Scientist: The target is a phosphopantetheine-binding protein from Paenibacillus: MGNVEQIVLNSYRKVLEDSGRDTNVSLDVVIGRNTGLDSLGLVNLMVEIEEALDITLESVLIEIRQSIMLFELVPLVERALKESMS

The starting nanobody, numbered sequentially along the chain, is: QVQLVESGGGLVQAGDSLRLSCAASGRTRRGAFMGWFRQALGKEREFVAVIDRIFGNTYYTDSVKGRFTISRDNAKNTVYLQMNSLKPEDTAVYYCARGFPGLDQNVDDPSEYDYWGQGTQVTVSS

Colleague: Every structure and effect here is computed rather than measured, with outcomes reflecting how a prediction rates the interface.

Scientist: What happens with I to V at position 54 and L to M at position 103 of the binder?

Colleague: The pair underperforms the start in silico. I54 in CDR2 rests against target V43, M46, V47 and L61, and L103 in CDR3 against target V15, S19, G36 and G41. The variant has no reliable placement, so the cause is unclear.

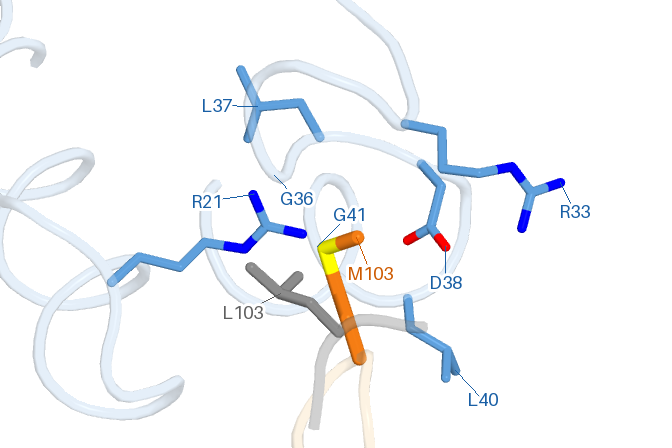
L to M at position 103, with the old side chain gray, the new one orange and target residues, including G36, L40 and G41, blue. Only one of the repeated predictions is pictured each time, with dashes for its possible hydrogen bonds; a bond that most other predictions lack is treated as absent in the text.

Scientist: And N to M at position 57?

Colleague: It underperforms in silico. N57 in CDR2 only grazes target R65, and the methionine variant cannot be placed with confidence. A small polar group may suit that neighbor better.

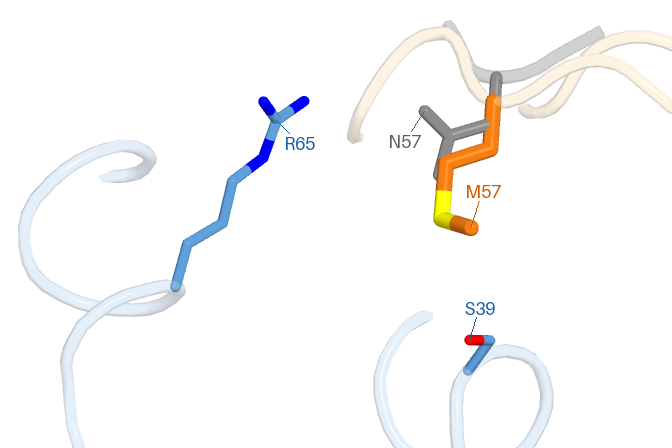
N to M at position 57, with target S39 and R65.

Scientist: What about F to L at position 33 with I to V at position 54?

Colleague: In silico, this underperforms too. F33 in CDR1 covers target L40 and V43, and the new arrangement is uncertain. Both replacements shrink hydrophobic side chains, which may loosen the fit against the target helix.

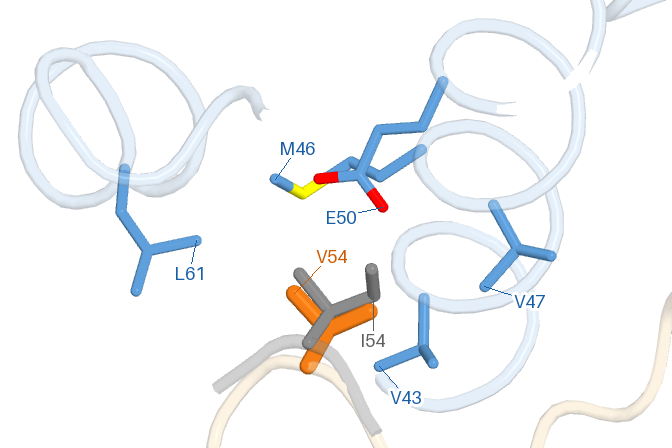
I to V at position 54, with target V43, M46, V47 and L61.

Scientist: How does D to A at position 114 fare?

Colleague: It underperforms in silico, so the start remains the running best. D114 in CDR3 has no consistent target partner and the variant has no dependable pose, so contacts don't explain this.

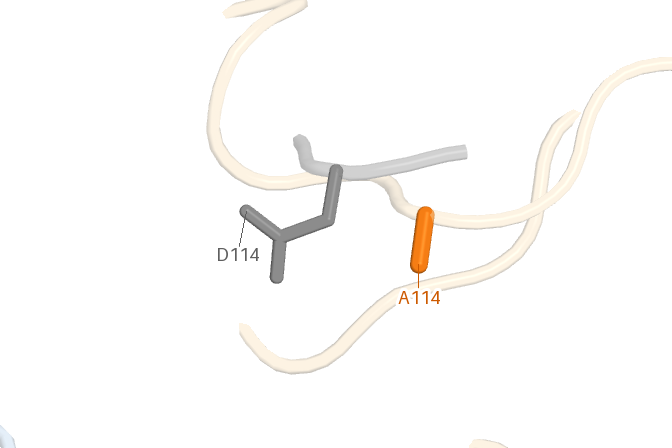
D to A at position 114, with no target residue close enough to draw.

Scientist: And G to N at position 99 with Q to H at position 105?

Colleague: Together they outperform the start in silico by a wide margin and become the running best. In CDR3, position 99 still lacks a steady contact and 105 still just brushes target L40. The pose shifts, though: binder F55 gains target M46, and binder N57 hydrogen-bonds to target S39. Binder A32, R53 and L103 lose target N44, V47 and S19, respectively. The benefit may come through loop shape, and neither replacement can take sole credit.

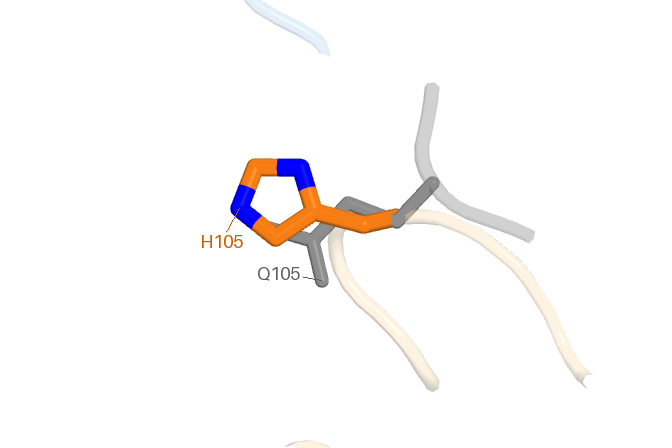
Q to H at position 105, with the old binder overlaid on the new pose and no target residue close enough to draw.

Scientist: From there, what do R to W at position 29 and P to L at position 101 do?

Colleague: They heavily underperform the running best in silico. Position 29 in CDR1 loses its faint touch on target E51. In CDR3, P101 skims target E48, whereas L101 presses against target N44, V47 and E48. Meanwhile binder F33 loses target L40 and V43, and binder D52 also loses V43. The new packing may come at the expense of more useful contacts.

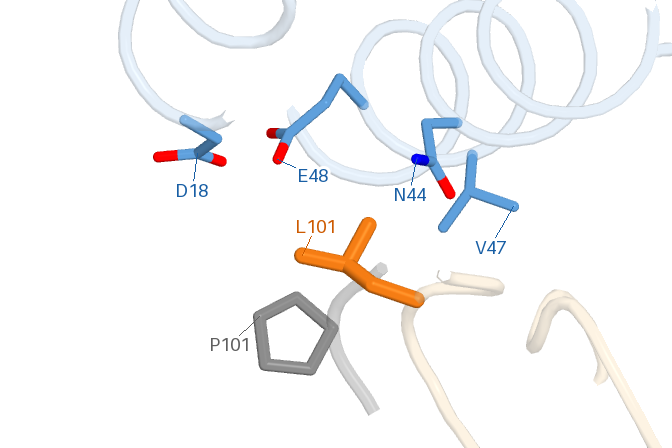
P to L at position 101, with target N44, V47 and E48.

Scientist: What about F to Q at position 55?

Colleague: That underperforms badly in silico. F55 in CDR2 lies against target L42, V43, M46, L61 and R65, and no convincing pose emerges with glutamine. A polar amide is probably a poor substitute for an aromatic ring on this largely hydrophobic patch.

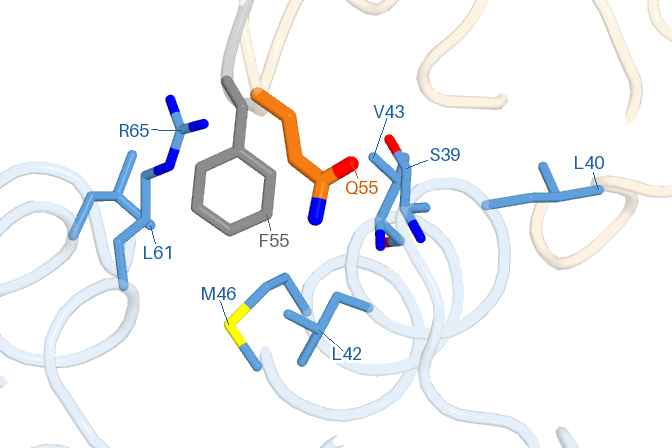
F to Q at position 55, overlaid on the earlier pose, with target L42, V43, M46, L61 and R65.

Scientist: And R to L at position 53 with D to K at position 104?

Colleague: This round greatly underperforms in silico. R53 in CDR2 forms a salt bridge with target E50, while D104 in CDR3 hardly reaches target D18. Leucine cannot keep that bridge, which may matter, but the variant's placement is unresolved and either replacement could be responsible.

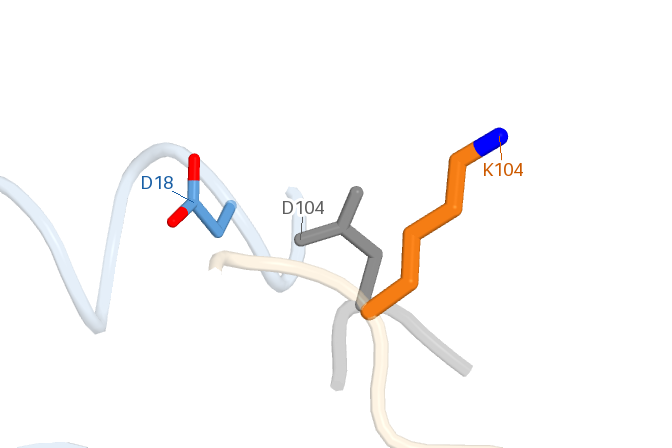
D to K at position 104, overlaid on the earlier pose, with target D18.

Scientist: How about R to K at position 29 and Y to N at position 59?

Colleague: The combination underperforms in silico. Binder position 29 trades a glancing contact with target E51 for one with D54, and position 59 in CDR2 loses its light touch on target S39. Such marginal contacts explain little.

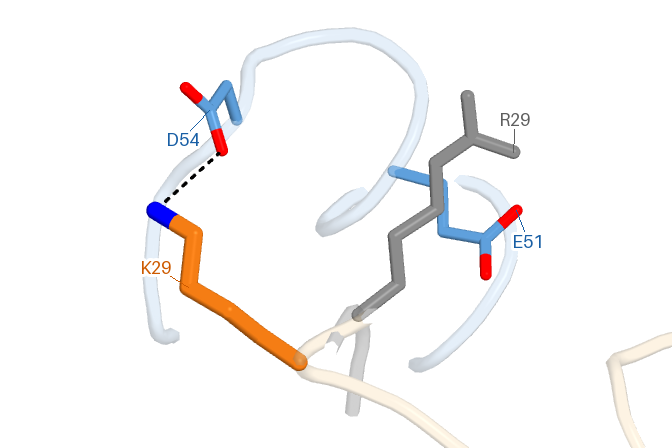
R to K at position 29, with target E51 and D54.

Scientist: What comes of F to M at position 33 plus F to M at position 55?

Colleague: In silico, it underperforms severely. Both binder rings meet target V43 and its hydrophobic neighbors, and without them no pose is trustworthy. Methionine is also nonpolar, so a broad, rigid shape may matter at one or both sites.

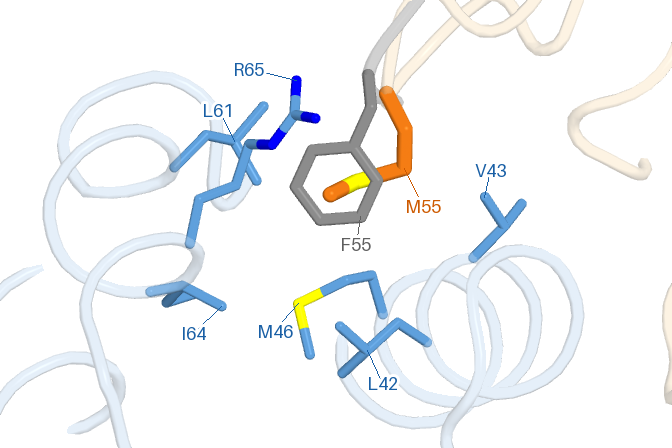
F to M at position 55, overlaid on the earlier pose, with target L42, V43, M46, L61 and R65.

Scientist: And D to M at position 52 with F to L at position 55?

Colleague: These also underperform sharply in silico. D52 in CDR2 sits against target V43, part of the patch under binder F55. The new contacts are uncertain. The result fits a preference for the ring at 55, although M52 may contribute.

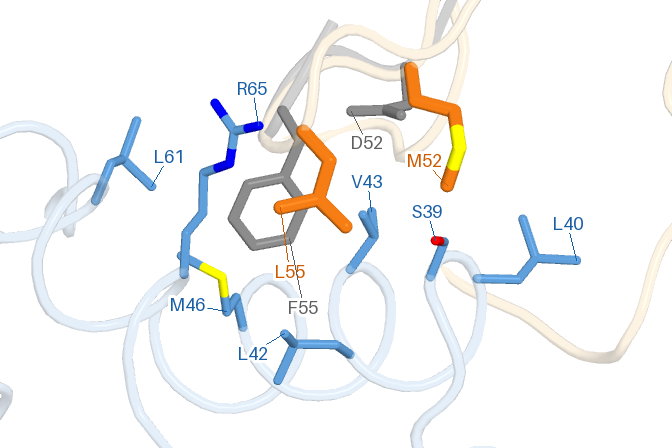
F to L at position 55 and D to M at position 52, with target L42, V43, M46 and L61.

Scientist: What about D to E at position 52 and I to L at position 54?

Colleague: They underperform the running best in silico. Binder E52 keeps target V43, but binder L54 retains only target M46 and L61, giving up V43 and V47. Binder R53 gains a salt bridge to target E58, while binder F33 loses target V43 and binder N57 its bond to target S39. Isoleucine's branching may fit this helix better.

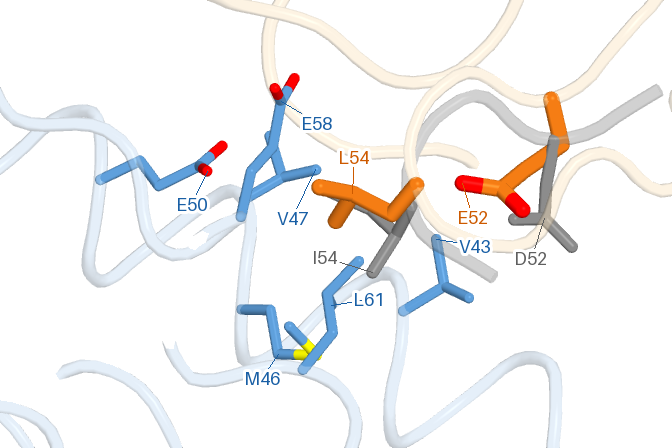
I to L at position 54 and D to E at position 52, with target V43, M46, V47 and L61.

Scientist: And R to T at position 53 with L to F at position 103?

Colleague: The variant underperforms in silico by a large margin. Binder R53 pairs with target E50, and binder L103 now leans on target L40 and makes a backbone hydrogen bond to target N44. Lost charge or added bulk could be the cause, but there is no reliable pose to consult.

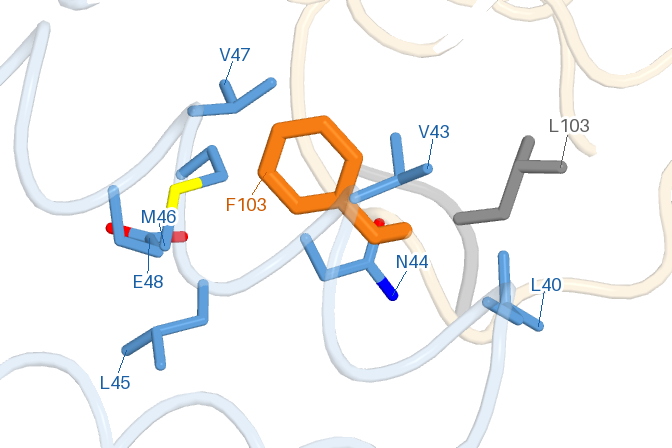
L to F at position 103, overlaid on the earlier pose, with target L40, V43 and N44.

Scientist: How does D to L at position 104 do?

Colleague: It outperforms the running best in silico and is carried forward. Where binder D104 grazes target D18, L104 makes a backbone hydrogen bond to target N44. Binder L103 gains packing against target V15, D18 and N44, though binder N57 loses its bond to target S39. Removing a negative charge near acidic D18 may let the loop settle. The earlier lysine removes it too, but comes with another replacement.

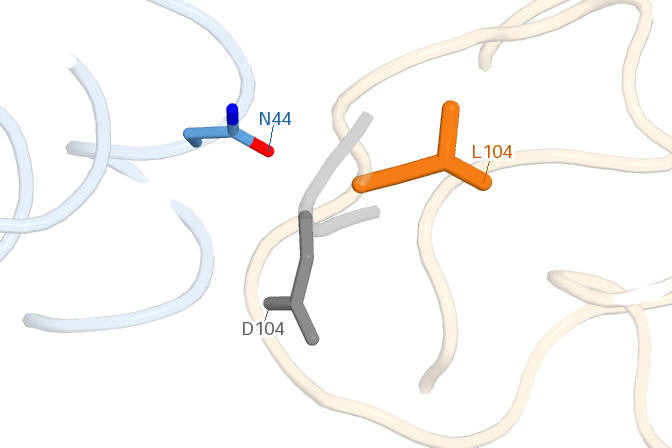
D to L at position 104, with the old binder overlaid on the new pose beside target N44.

Scientist: What about Y to S at position 59?

Colleague: Serine underperforms in silico. Binder Y59 brushes target S39 and L40, while S59 has no steady partner, although binder N57 regains its bond to S39. Tyrosine's reach may help even with such light contact.

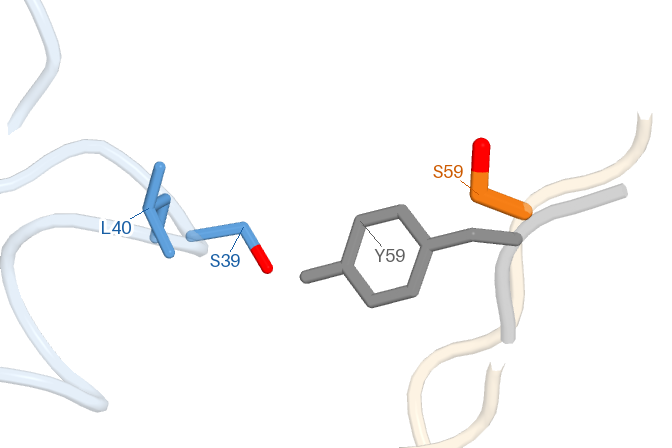
Y to S at position 59, with target S39 and L40.

Scientist: And R to S at position 30 with L to I at position 103?

Colleague: This pair outperforms in silico and becomes the running best. In CDR1, S30 gives up arginine's faint contacts with target V47, E51 and T56. Binder I103 keeps target V15, D18, N44 and E48 and adds K14, while binder R29 gains packing and a salt bridge with target D54. Either replacement could supply the benefit.

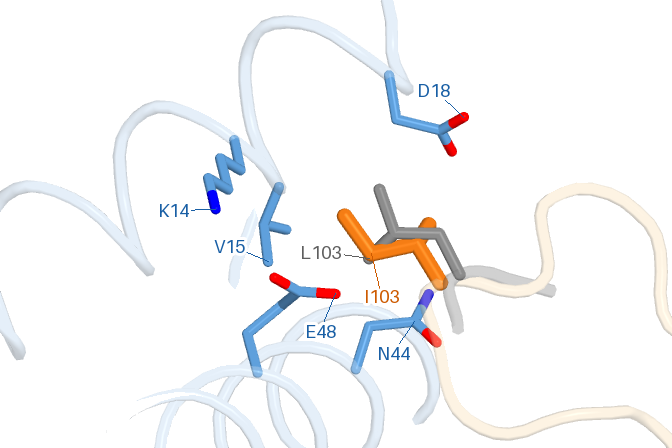
L to I at position 103, with target K14, V15, D18, N44 and E48.

Scientist: What do N to L at position 57 and G to P at position 102 give?

Colleague: A design that strongly underperforms in silico. Binder position 57 swaps a hydrogen bond to target R65 for packing against target S39. In CDR3, P102 presses on target V47 and E48, which glycine only skims. Binder R29 loses its bridge to target E51 and its packing against D54, and binder P101 loses E51 as well. The missing hydrogen bond or a stiffened loop might be responsible.

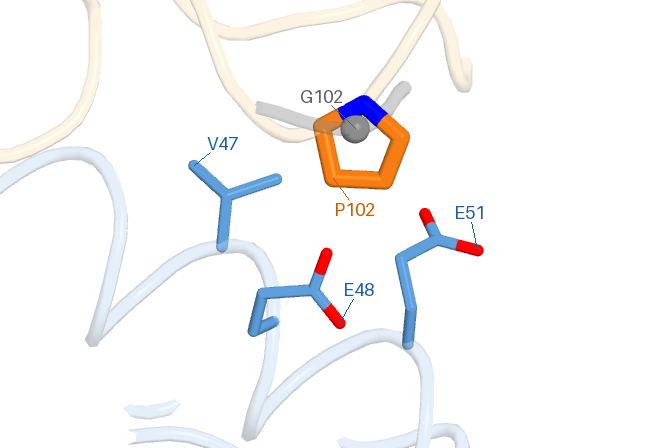
G to P at position 102, with target V47, E48 and E51.

Scientist: Which design is best overall?

Colleague: It carries R to S at position 30, G to N at position 99, L to I at position 103, D to L at position 104 and Q to H at position 105. It far outperforms the start in silico, with a confidently predicted interface: QVQLVESGGGLVQAGDSLRLSCAASGRTRSGAFMGWFRQALGKEREFVAVIDRIFGNTYYTDSVKGRFTISRDNAKNTVYLQMNSLKPEDTAVYYCARNFPGILHNVDDPSEYDYWGQGTQVTVSS

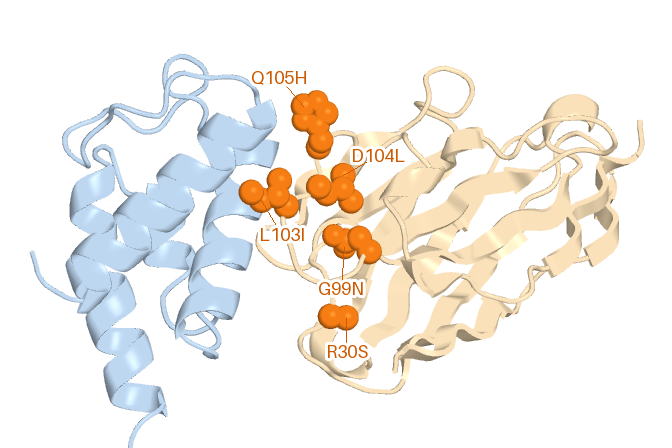
The whole final complex, with the target pale blue, the binder pale orange and side chains that differ from the start as orange spheres.

Scientist: So what does this target want from a binder?

Colleague: The predictions favor a hydrophobic center, with binder F33, I54 and F55 covering target L40, L42, V43, M46 and L61, and binder D52 alongside. The clearest case is for the aromatic ring at 55. Around that center, they favor complementary charged and polar groups: binder R29 for target E51 and D54, binder R53 for target E50, and binder N57 for target R65.

In CDR3, the favored design has branched I103 against the target helices, uncharged L104 bonding through its backbone to target N44, and H105 hydrogen-bonding to target D18, though histidine's benefit cannot be separated from that of binder N99.

The predictions disfavor glutamine at binder position 55, methionine at 57, a short side chain at 59 and alanine at 114. Less directly, paired replacements argue against reshaping binder F33 or I54, removing the charge at 53, or adding bulk at 101 and 102.